# Substitutions in a minibinder against a phage protein

The target is a phage protein, or possibly one domain of it, and the binder is a helical miniprotein of 79 residues.

Target sequence: MFLKQSRLKPYPMRRFEKTVTEEGVVKEGYAKEAETVRLELWPASSKLQSEMYGERVNDILNANANKSATIKVKDGVCIDSPTEVTHRVISKKVYTYHQVLELERVRATRGR

Starting binder sequence: ELEHWERLGEDLLDDPEELTKKNVKGFVLDLAEYGKDVAGDLEGAYSAAKRFLDRVPDSVLSAEEKREILNEAFDRAAQ

Predicted starting complex, target first:
């Protein structure tokens, strides 16, 4: 296991789920219960990321996680808030002993 | 952008139970892949890999084995 556990910090996460309401309607959202994911974060600034995302790259964080972490694309992470999902996993690349994620800041559409 | 890979290398160097020929090779292959696919900086990845390998004891990998690993990782990634 290559990742030094002391470099990873705990963040609340809420799993992306399709849920069934009491009326039987399937809805997409985040699980009500928060879990913990341990991540090491750094801002996206690579040449390829800048080319791919343009100005959106400023809203992207990279993350290292243990390979055993169950976090998946679409899951929400609480980075700028202890309780609110502020970032969503948009990509995941698994390496030999760890995985690297891209997290994009969730945009609020209210008021625009 | 390769700084976090250099930190991962330091973590491996500091863990003698994990500092094995297999793990060193896996690290270098992964670094080359990241340099190609994410960083877009294969030359930087090569330099980081070489600095890392220079710190791996000869008891783990000989100088020849280090050269073979670099060639495999970066010939595969380069073209």
């Amino acid at each position: 296991m290559f990742l030094k556990q002391s470099r990873l910090k705990p963040y609340p996460m809420r799993r992306f789920e399709k849920t069934v309401t009491e009326e039987g309607v399937v809805k997409e959202g985040y699980a009500k219960e928060a879990e913990t994911v341990r991540l090491e974060l750094w801002p996206a600034s690579s040449k390829l990321q800048s080319e791919m995302y343009g100005e959106r790259v400023n809203d992207i964080l990279n993350a290292n996680a243990n390979k055993s972490a169950t976090i998946k694309v679409k899951d929400g992470v609480c980075i700028d808030s202890p309780t609110e999902v502020t970032h969503r996993v948009i990509s995941k690349k698994v390496y030999t002993y760890h995985q690297v994620l891209e997290l994009e800041r969730v945009r609020a559409t209210r008021g625009r | 952008e390769l700084e976090h890979w250099e930190r991962l290398g330091e973590d491996l160097l500091d863990d003698p139970e994990e500092l094995t020929k297999k793990n060193v090779k896996g690290f270098v292959l992964d670094l080359a892949e990241y340099g190609k696919d994410v960083a877009g900086d294969l030359e930087g990845a090569y330099s980081a890999a070489k600095r890392f390998l220079d710190r791996v004891p000869d008891s783990v990998l000989s100088a020849e084995e280090k050269r073979e690993i670099l060639n495999e990782a970066f010939d595969r990634a380069a073209q």

The site on the target includes its N-terminal stretch from M1 to R7, a patch from E40 to Q49, the strand residues N62 and N64, and a run from K93 to E102 containing the Y95–T96–Y97 loop. The binder faces it mainly with helices 1 and 2. Every statement here about binding comes from a computed assessment of the interface, and the structures too are predictions rather than measurements.

Each variant is built on the working design, the best one so far, and compared with it. Substitutions always refer to the binder, and target residues are identified as such.

## L8E

Q: Is L8E predicted to make this binder stickier to the target?

A: No, less sticky. L8, on helix 1, rests against target L3 and H98. With glutamate there, the model cannot place the binder reliably, so there are no new contacts to inspect. A likely reason is that a charged group is costly to bury where leucine offered a nonpolar surface. L8 stays.

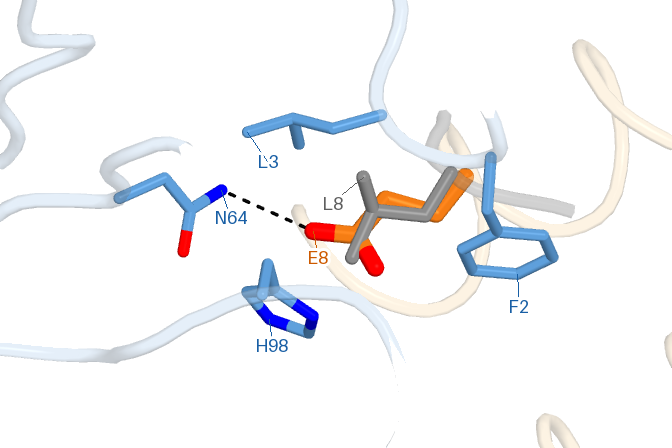
Close-up of L8E near target F2, L3, N64 and H98, with the old side chain in gray, the new one in orange and target residues in blue. Here and below, any dashes link polar atoms that lie close in one sampled model; some don't hold up in repeat predictions, and the text doesn't count them.

## L12D and K22R

Q: Good or bad for predicted binding: L12D with K22R?

A: Neither good nor bad. On helix 1, L12 lies against target F2, whereas D12 meets target M1, hydrogen-bonds to its backbone and forms a salt bridge with target K4. On helix 2, K22 only grazes target Y97, while R22 hydrogen-bonds to it.

The binder also shifts. Its E3 and H4 gain hydrogen bonds to target S45 and E40, but its W5 leaves target Y95 and H98. The gains and losses may cancel, and neither substitution is kept.

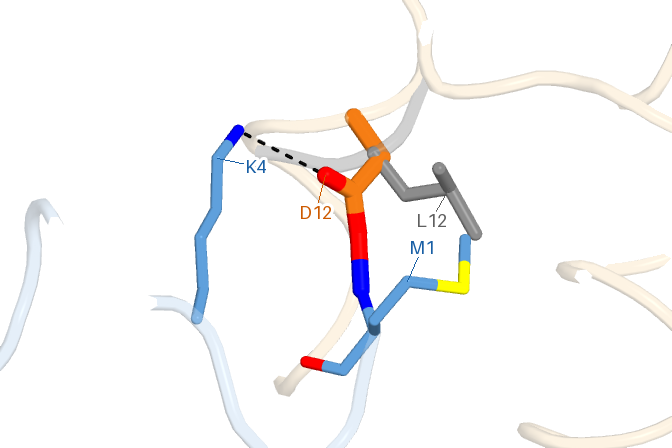
Close-up of L12D with target M1 and K4, the old binder laid onto the new pose.

## N23M and D30V

Q: Suppose N23M and D30V are introduced. What happens to predicted binding?

A: Binding decreases, and the model finds no trustworthy placement. Both positions are on helix 2. N23 hydrogen-bonds to target Y97, while D30 sits against target Y95 and T96 and hydrogen-bonds to both the side chain and backbone of T96. Nonpolar replacements cannot reproduce that polar network, which may explain the drop, though their separate effects are unknown. The pair is rejected.

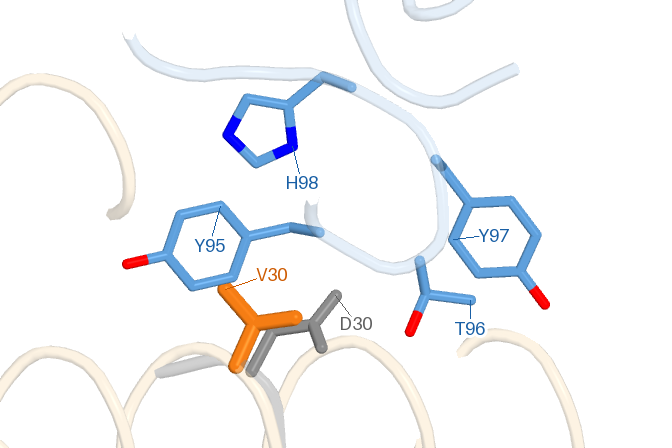
Close-up of D30V with target Y95, T96, Y97 and H98, the variant laid onto the earlier design's pose.

## D30L

Q: If the binder carried D30L, would its predicted binding get stronger?

A: No, it would weaken instead, and again the binder's position is uncertain. This time the change at position 30 stands alone. Leucine is close to aspartate in shape, but its side chain cannot accept hydrogen bonds from target T96. The inference, consistent with the valine variant, is that this loop needs a polar partner. D30 remains.

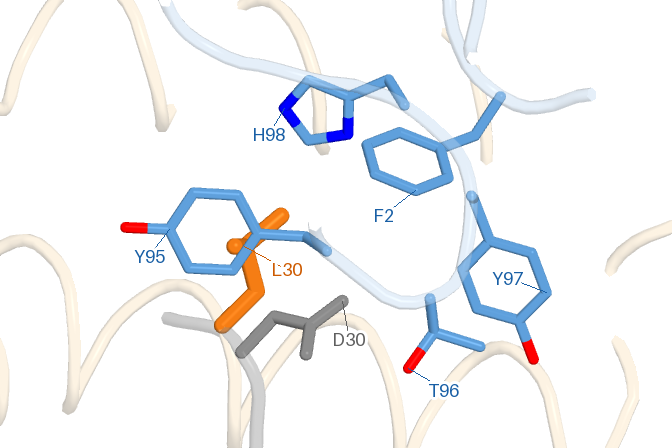
Close-up of D30L with target F2, Y95, T96, Y97 and H98.

## K22E and F74Y

Q: Can you say whether K22E with F74Y raises predicted binding?

A: It doesn't; binding is flat. Position 22 only brushes target Y97, whether it holds lysine or glutamate. Position 74, on helix 4, has no lasting contact with the target as either aromatic residue. Even a charge reversal seems tolerable at the edge of the interface. The working design is unchanged.

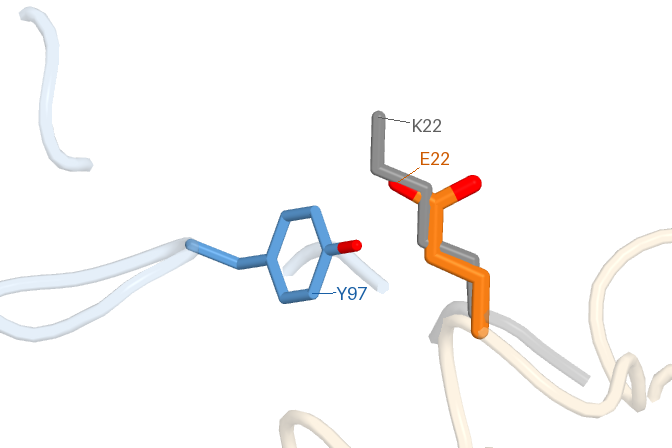
Close-up of K22E with target Y97.

## G26A and V38F

Q: Are G26A and V38F predicted to make this binder stickier?

A: Yes, stickier. Both are on helix 2. G26 hardly reaches target T96, while the methyl group of A26 settles against it, and alanine generally suits a helix better than glycine. V38 contributes a backbone hydrogen bond to target S46. F38 keeps that bond and lays its ring against target Q49, N62, V100 and E102.

Both substitutions plausibly fill unused space, though this variant cannot divide the credit. Both enter the working design.

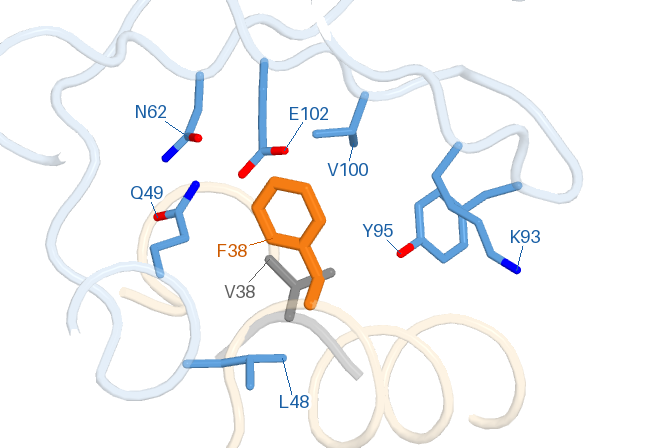
Close-up of V38F with target L48, Q49, N62, K93, Y95, V100 and E102.

## H4F and F38N

Q: In the prediction, is H4F with F38N good or bad for binding?

A: Neither. On helix 1, H4 leans on target W42, and F4 extends this contact to target N64. N38 gives up the broad contacts of F38 and its backbone hydrogen bond, touching target L48 instead. Meanwhile, binder N23 and A26 reach target F2. Gains elsewhere may offset the loss of the ring at 38. Neither substitution is adopted.

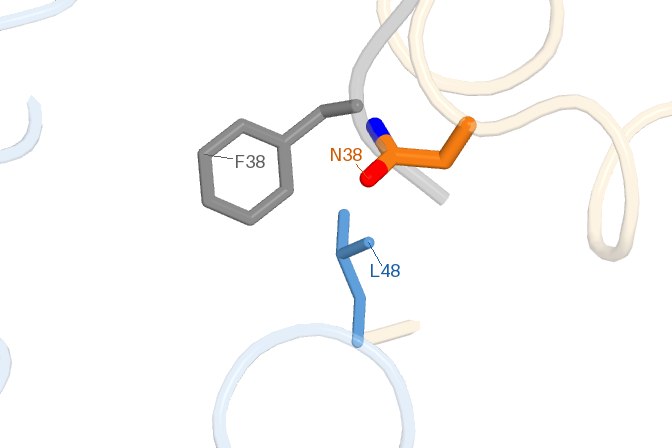
Close-up of F38N with target L48, the old binder laid onto the new pose.

## L12Y and F38M

Q: What happens to predicted binding if L12Y and F38M go in?

A: Binding stays put. L12 has no consistent target contact in the current working design, while Y12 reaches target M1 and hydrogen-bonds to its backbone. M38 preserves the backbone bond to target S46, but of the ring's other partners it retains only target E102. Either the changes compensate or a flexible nonpolar side chain is adequate at 38. L12 and F38 stay.

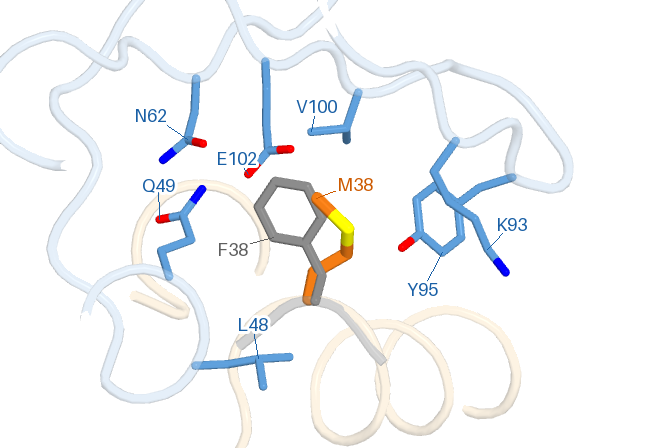
Close-up of F38M with target L48, Q49, N62, K93, Y95, V100 and E102.

## E1D

Q: If the binder carried E1D, would it be expected to bind more strongly?

A: No, binding would stay about the same. The first residue sits in a loop ahead of helix 1 and touches target S46. Aspartate is shorter than glutamate but keeps the charge and the contact, so the target probably sees little difference. This variant is set aside.

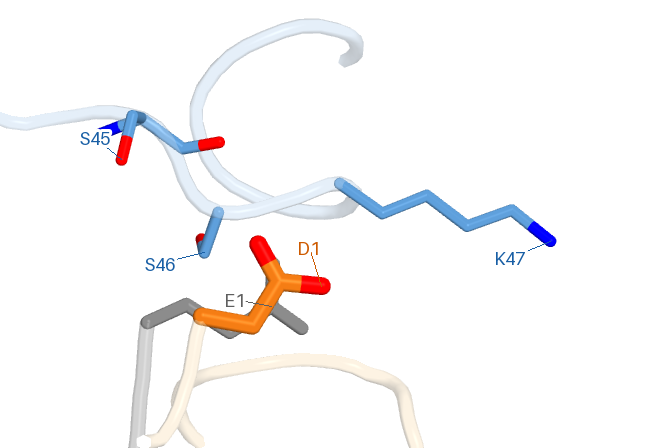
Close-up of E1D with target S45, S46 and K47.

## W5F, A26G, A39G and R55A

Q: Does combining W5F, A26G, A39G and R55A raise predicted binding?

A: It doesn't; it lowers it. On helix 1, F5 meets target Y95 and H98 just as W5 does. G26 loses alanine's close fit against target T96, and G39 loses a faint contact with target S46, K47 and L48. Position 55, on helix 3, makes no sustained contact either way.

Binder F38 also parts from target N62, V100 and E102, although binder H4 and L8 gain contacts. Two new glycines may loosen helix 2, but no single substitution can be blamed. The set is discarded.

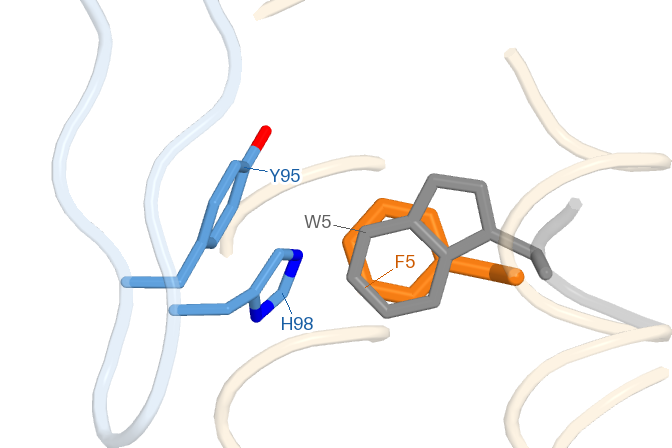
Close-up of W5F with target Y95 and H98.

## W5F

Q: Is W5F alone predicted to make the binder stickier?

A: Yes, stickier. The smaller ring keeps tryptophan's contacts with target Y95 and H98, and nearby binder L8 now lies against target H98 too. Phenylalanine may let helix 1 seat more snugly. This also suggests that the previous variant's loss arises from its other substitutions. W5F joins the working design.

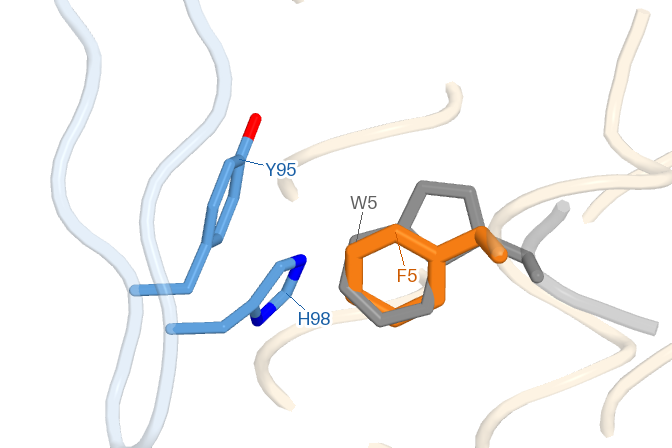
Close-up of W5F with target Y95 and H98.

## Y34F and G40L

Q: Good or bad for modelled binding: Y34F with G40L?

A: Bad, by a large margin. Y34, on helix 2, contacts target Y95 and V100, whereas F34, lacking the hydroxyl, reaches only Y95. In the loop after that helix, G40 skims target L48 and L40 presses against it.

These modest contact changes do not explain so large a drop. Glycine may permit a turn that leucine strains, or the tyrosine hydroxyl may matter more than it appears. Y34 and G40 are retained.

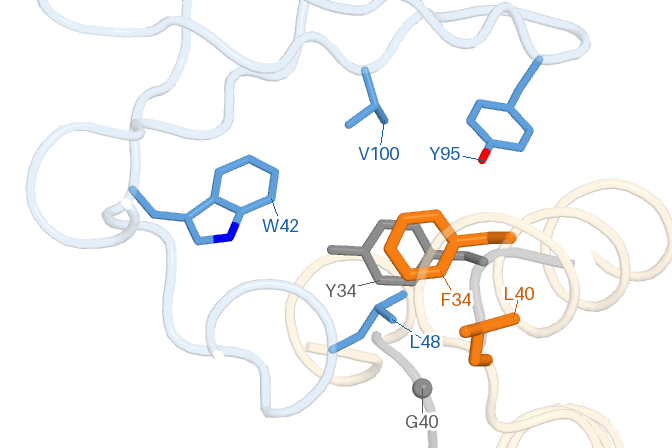
Close-up of Y34F and G40L with target W42, L48, Y95 and V100.

## H4L and F38H

Q: Suppose H4L and F38H are introduced. How does predicted binding respond?

A: Binding decreases sharply, and no dependable bound arrangement emerges. L4 removes the ring that meets target W42, and H38 puts a smaller, more polar ring where phenylalanine meets target V100 and its neighbours.

Polarity at 38 is an incomplete explanation, since asparagine is tolerated there alongside F4. Altering both contact patches together may be too much. The working design stands.

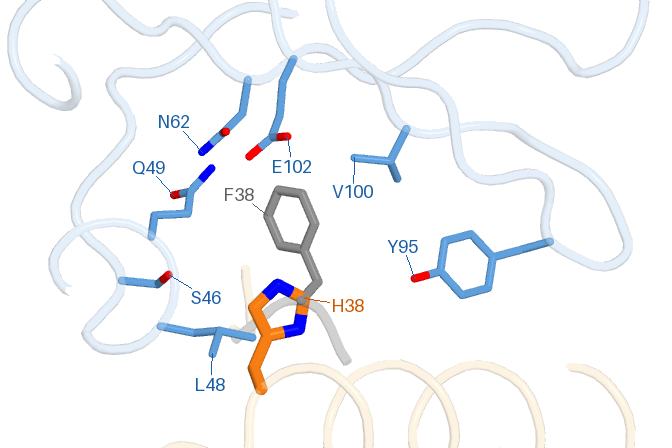
Close-up of F38H with target S46, L48, Q49, N62, Y95, V100 and E102, the variant laid onto the earlier design's pose.

## E1D and E3R

Q: If the binder carried E1D and E3R, would its computed binding get stronger?

A: Yes, it would get stronger. In the current working design, E1 hydrogen-bonds to target S45 and the backbone of target S46, while D1 keeps only a simple contact with S46. Position 3, on helix 1, has no persistent target contact before or after.

The contacts do not account for the gain. The earlier flat result for E1D hints at a role for E3R, but that comparison predates W5F. Both substitutions are carried forward.

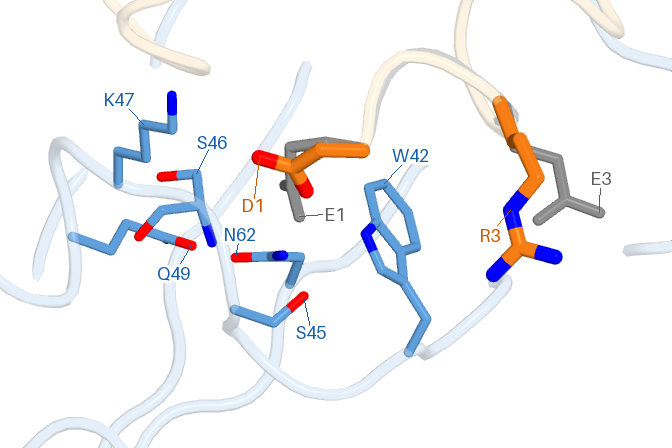
Close-up of E1D and E3R with target W42, S45, S46, K47, Q49 and N62.

## H4F, A26G, F38N and A39S

Q: Can you say whether H4F, A26G, F38N and A39S together raise predicted binding?

A: They don't; they lower it greatly. F4 again adds target N64 to its contact with target W42, and N38 again trades the ring's contacts for target L48. Now G26 also withdraws from target T96, and S39 loses alanine's light touch on target S46 to L48.

H4F with F38N is neutral in an earlier background, so the extra changes at 26 and 39 are suspects, perhaps because they further weaken the hold of helix 2. None is kept.

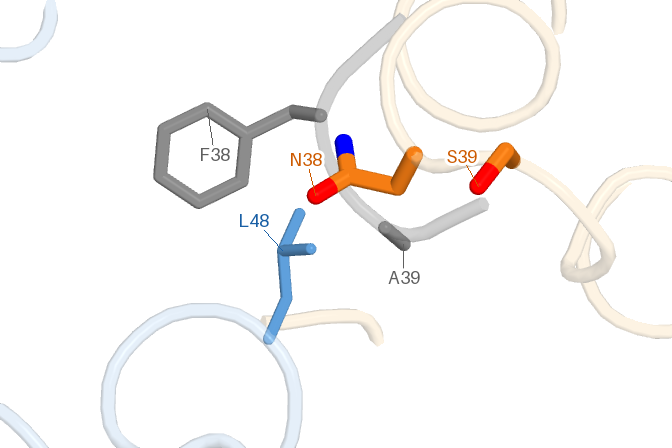
Close-up of F38N and A39S with target L48, the old binder laid onto the new pose.

## R7Y, L31F, K50R and E64K

Q: Are R7Y, L31F, K50R and E64K predicted to make the binder stickier?

A: Yes, stickier. Binder R7, on helix 1, forms a salt bridge with target E40 but also lies close to the like-charged target R7. Y7 gives up the salt bridge and stays against that arginine without the repulsion. Binder H4 gains a backbone hydrogen bond to target N64.

Positions 31, 50 and 64, on binder helices 2, 3 and 4, have no regular target contact before or after. Relief of the charge conflict is a plausible cause, but effects on the binder's own fold cannot be excluded. All four enter the working design.

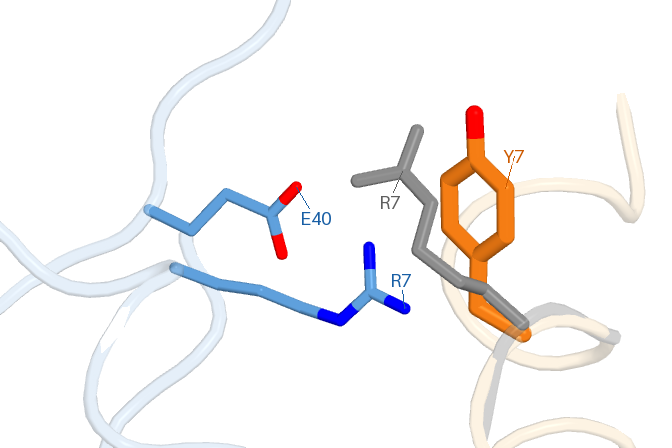
Close-up of R7Y with target R7 and E40.

## L12I

Q: Is L12I expected to be good or bad for binding?

A: Neither good nor bad. L12 makes no stable target contact here, while I12 touches target M1. Binder E18 also reaches that methionine, and binder A26 reaches target Y97. As with aspartate and tyrosine at 12, contact with the target's first residue brings no net gain, perhaps because a chain end is mobile. L12 stays.

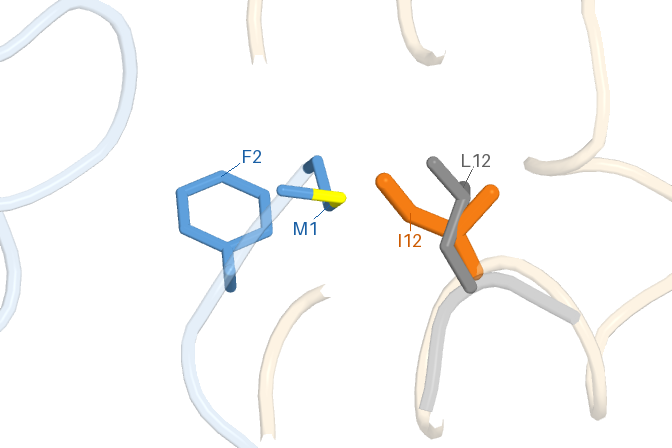
Close-up of L12I with target M1 and F2.

## F27L and A39P

Q: What happens to predicted binding with F27L and A39P?

A: Binding decreases steeply. Position 27, on helix 2, has no lasting target contact as either residue, and P39 loses alanine's slight contact with target S46 to L48. Elsewhere, binder F5 leaves target H98 and binder Y7 leaves target R7, while binder H4 rearranges its hydrogen bonds.

The damage may be indirect. Proline lacks the amide hydrogen that a helix uses, and leucine may support the binder's core less well than phenylalanine. Neither is adopted.

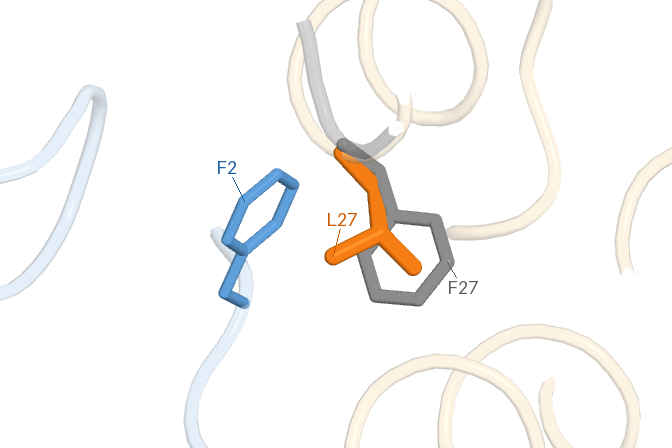
Close-up of F27L with target F2.

## What this target wants from a binder

The best design overall carries E1D, E3R, W5F, R7Y, G26A, L31F, V38F, K50R and E64K. It is predicted to bind far better than the starting design, and its interface is modelled with confidence.

Final binder sequence: DLRHFEYLGEDLLDDPEELTKKNVKAFVLDFAEYGKDFAGDLEGAYSAARRFLDRVPDSVLSAKEKREILNEAFDRAAQ

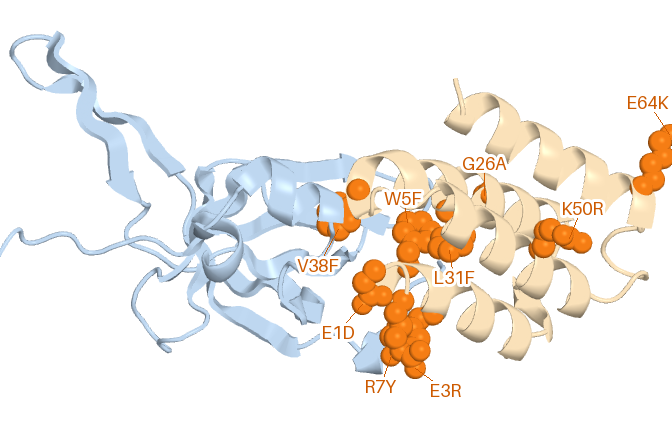
The whole final complex, with the target in pale blue, the binder in pale orange and the side chains that differ from the start as orange spheres.

On helix 1, the predictions favor rings and nonpolar side chains: H4 against target W42, phenylalanine over tryptophan at 5 against target Y95 and H98, and L8 against target L3 and H98. Beside target R7, the best design places an uncharged Y7 and an acidic D11, which forms a salt bridge.

On helix 2, they favor polar partners for the target's loop, most clearly D30 for target T96, accompanied by N23 for target Y97. Binder E33 pairs with target K93, and a small A26 fits against target T96. Binder Y34 and F38 cover the surface around target V100, although other residues at 38 are tolerated in some combinations.

The predictions argue against a negative charge at 8 and a nonpolar side chain at 30. Less certainly, because the evidence comes from combined substitutions, they discourage returning to glycine at 26, replacing A39, or changing Y34 with G40, H4 to leucine with F38 to histidine, or F27 with A39. Extra contacts at the fringe, from positions 12 and 22, bring no predicted benefit in these variants.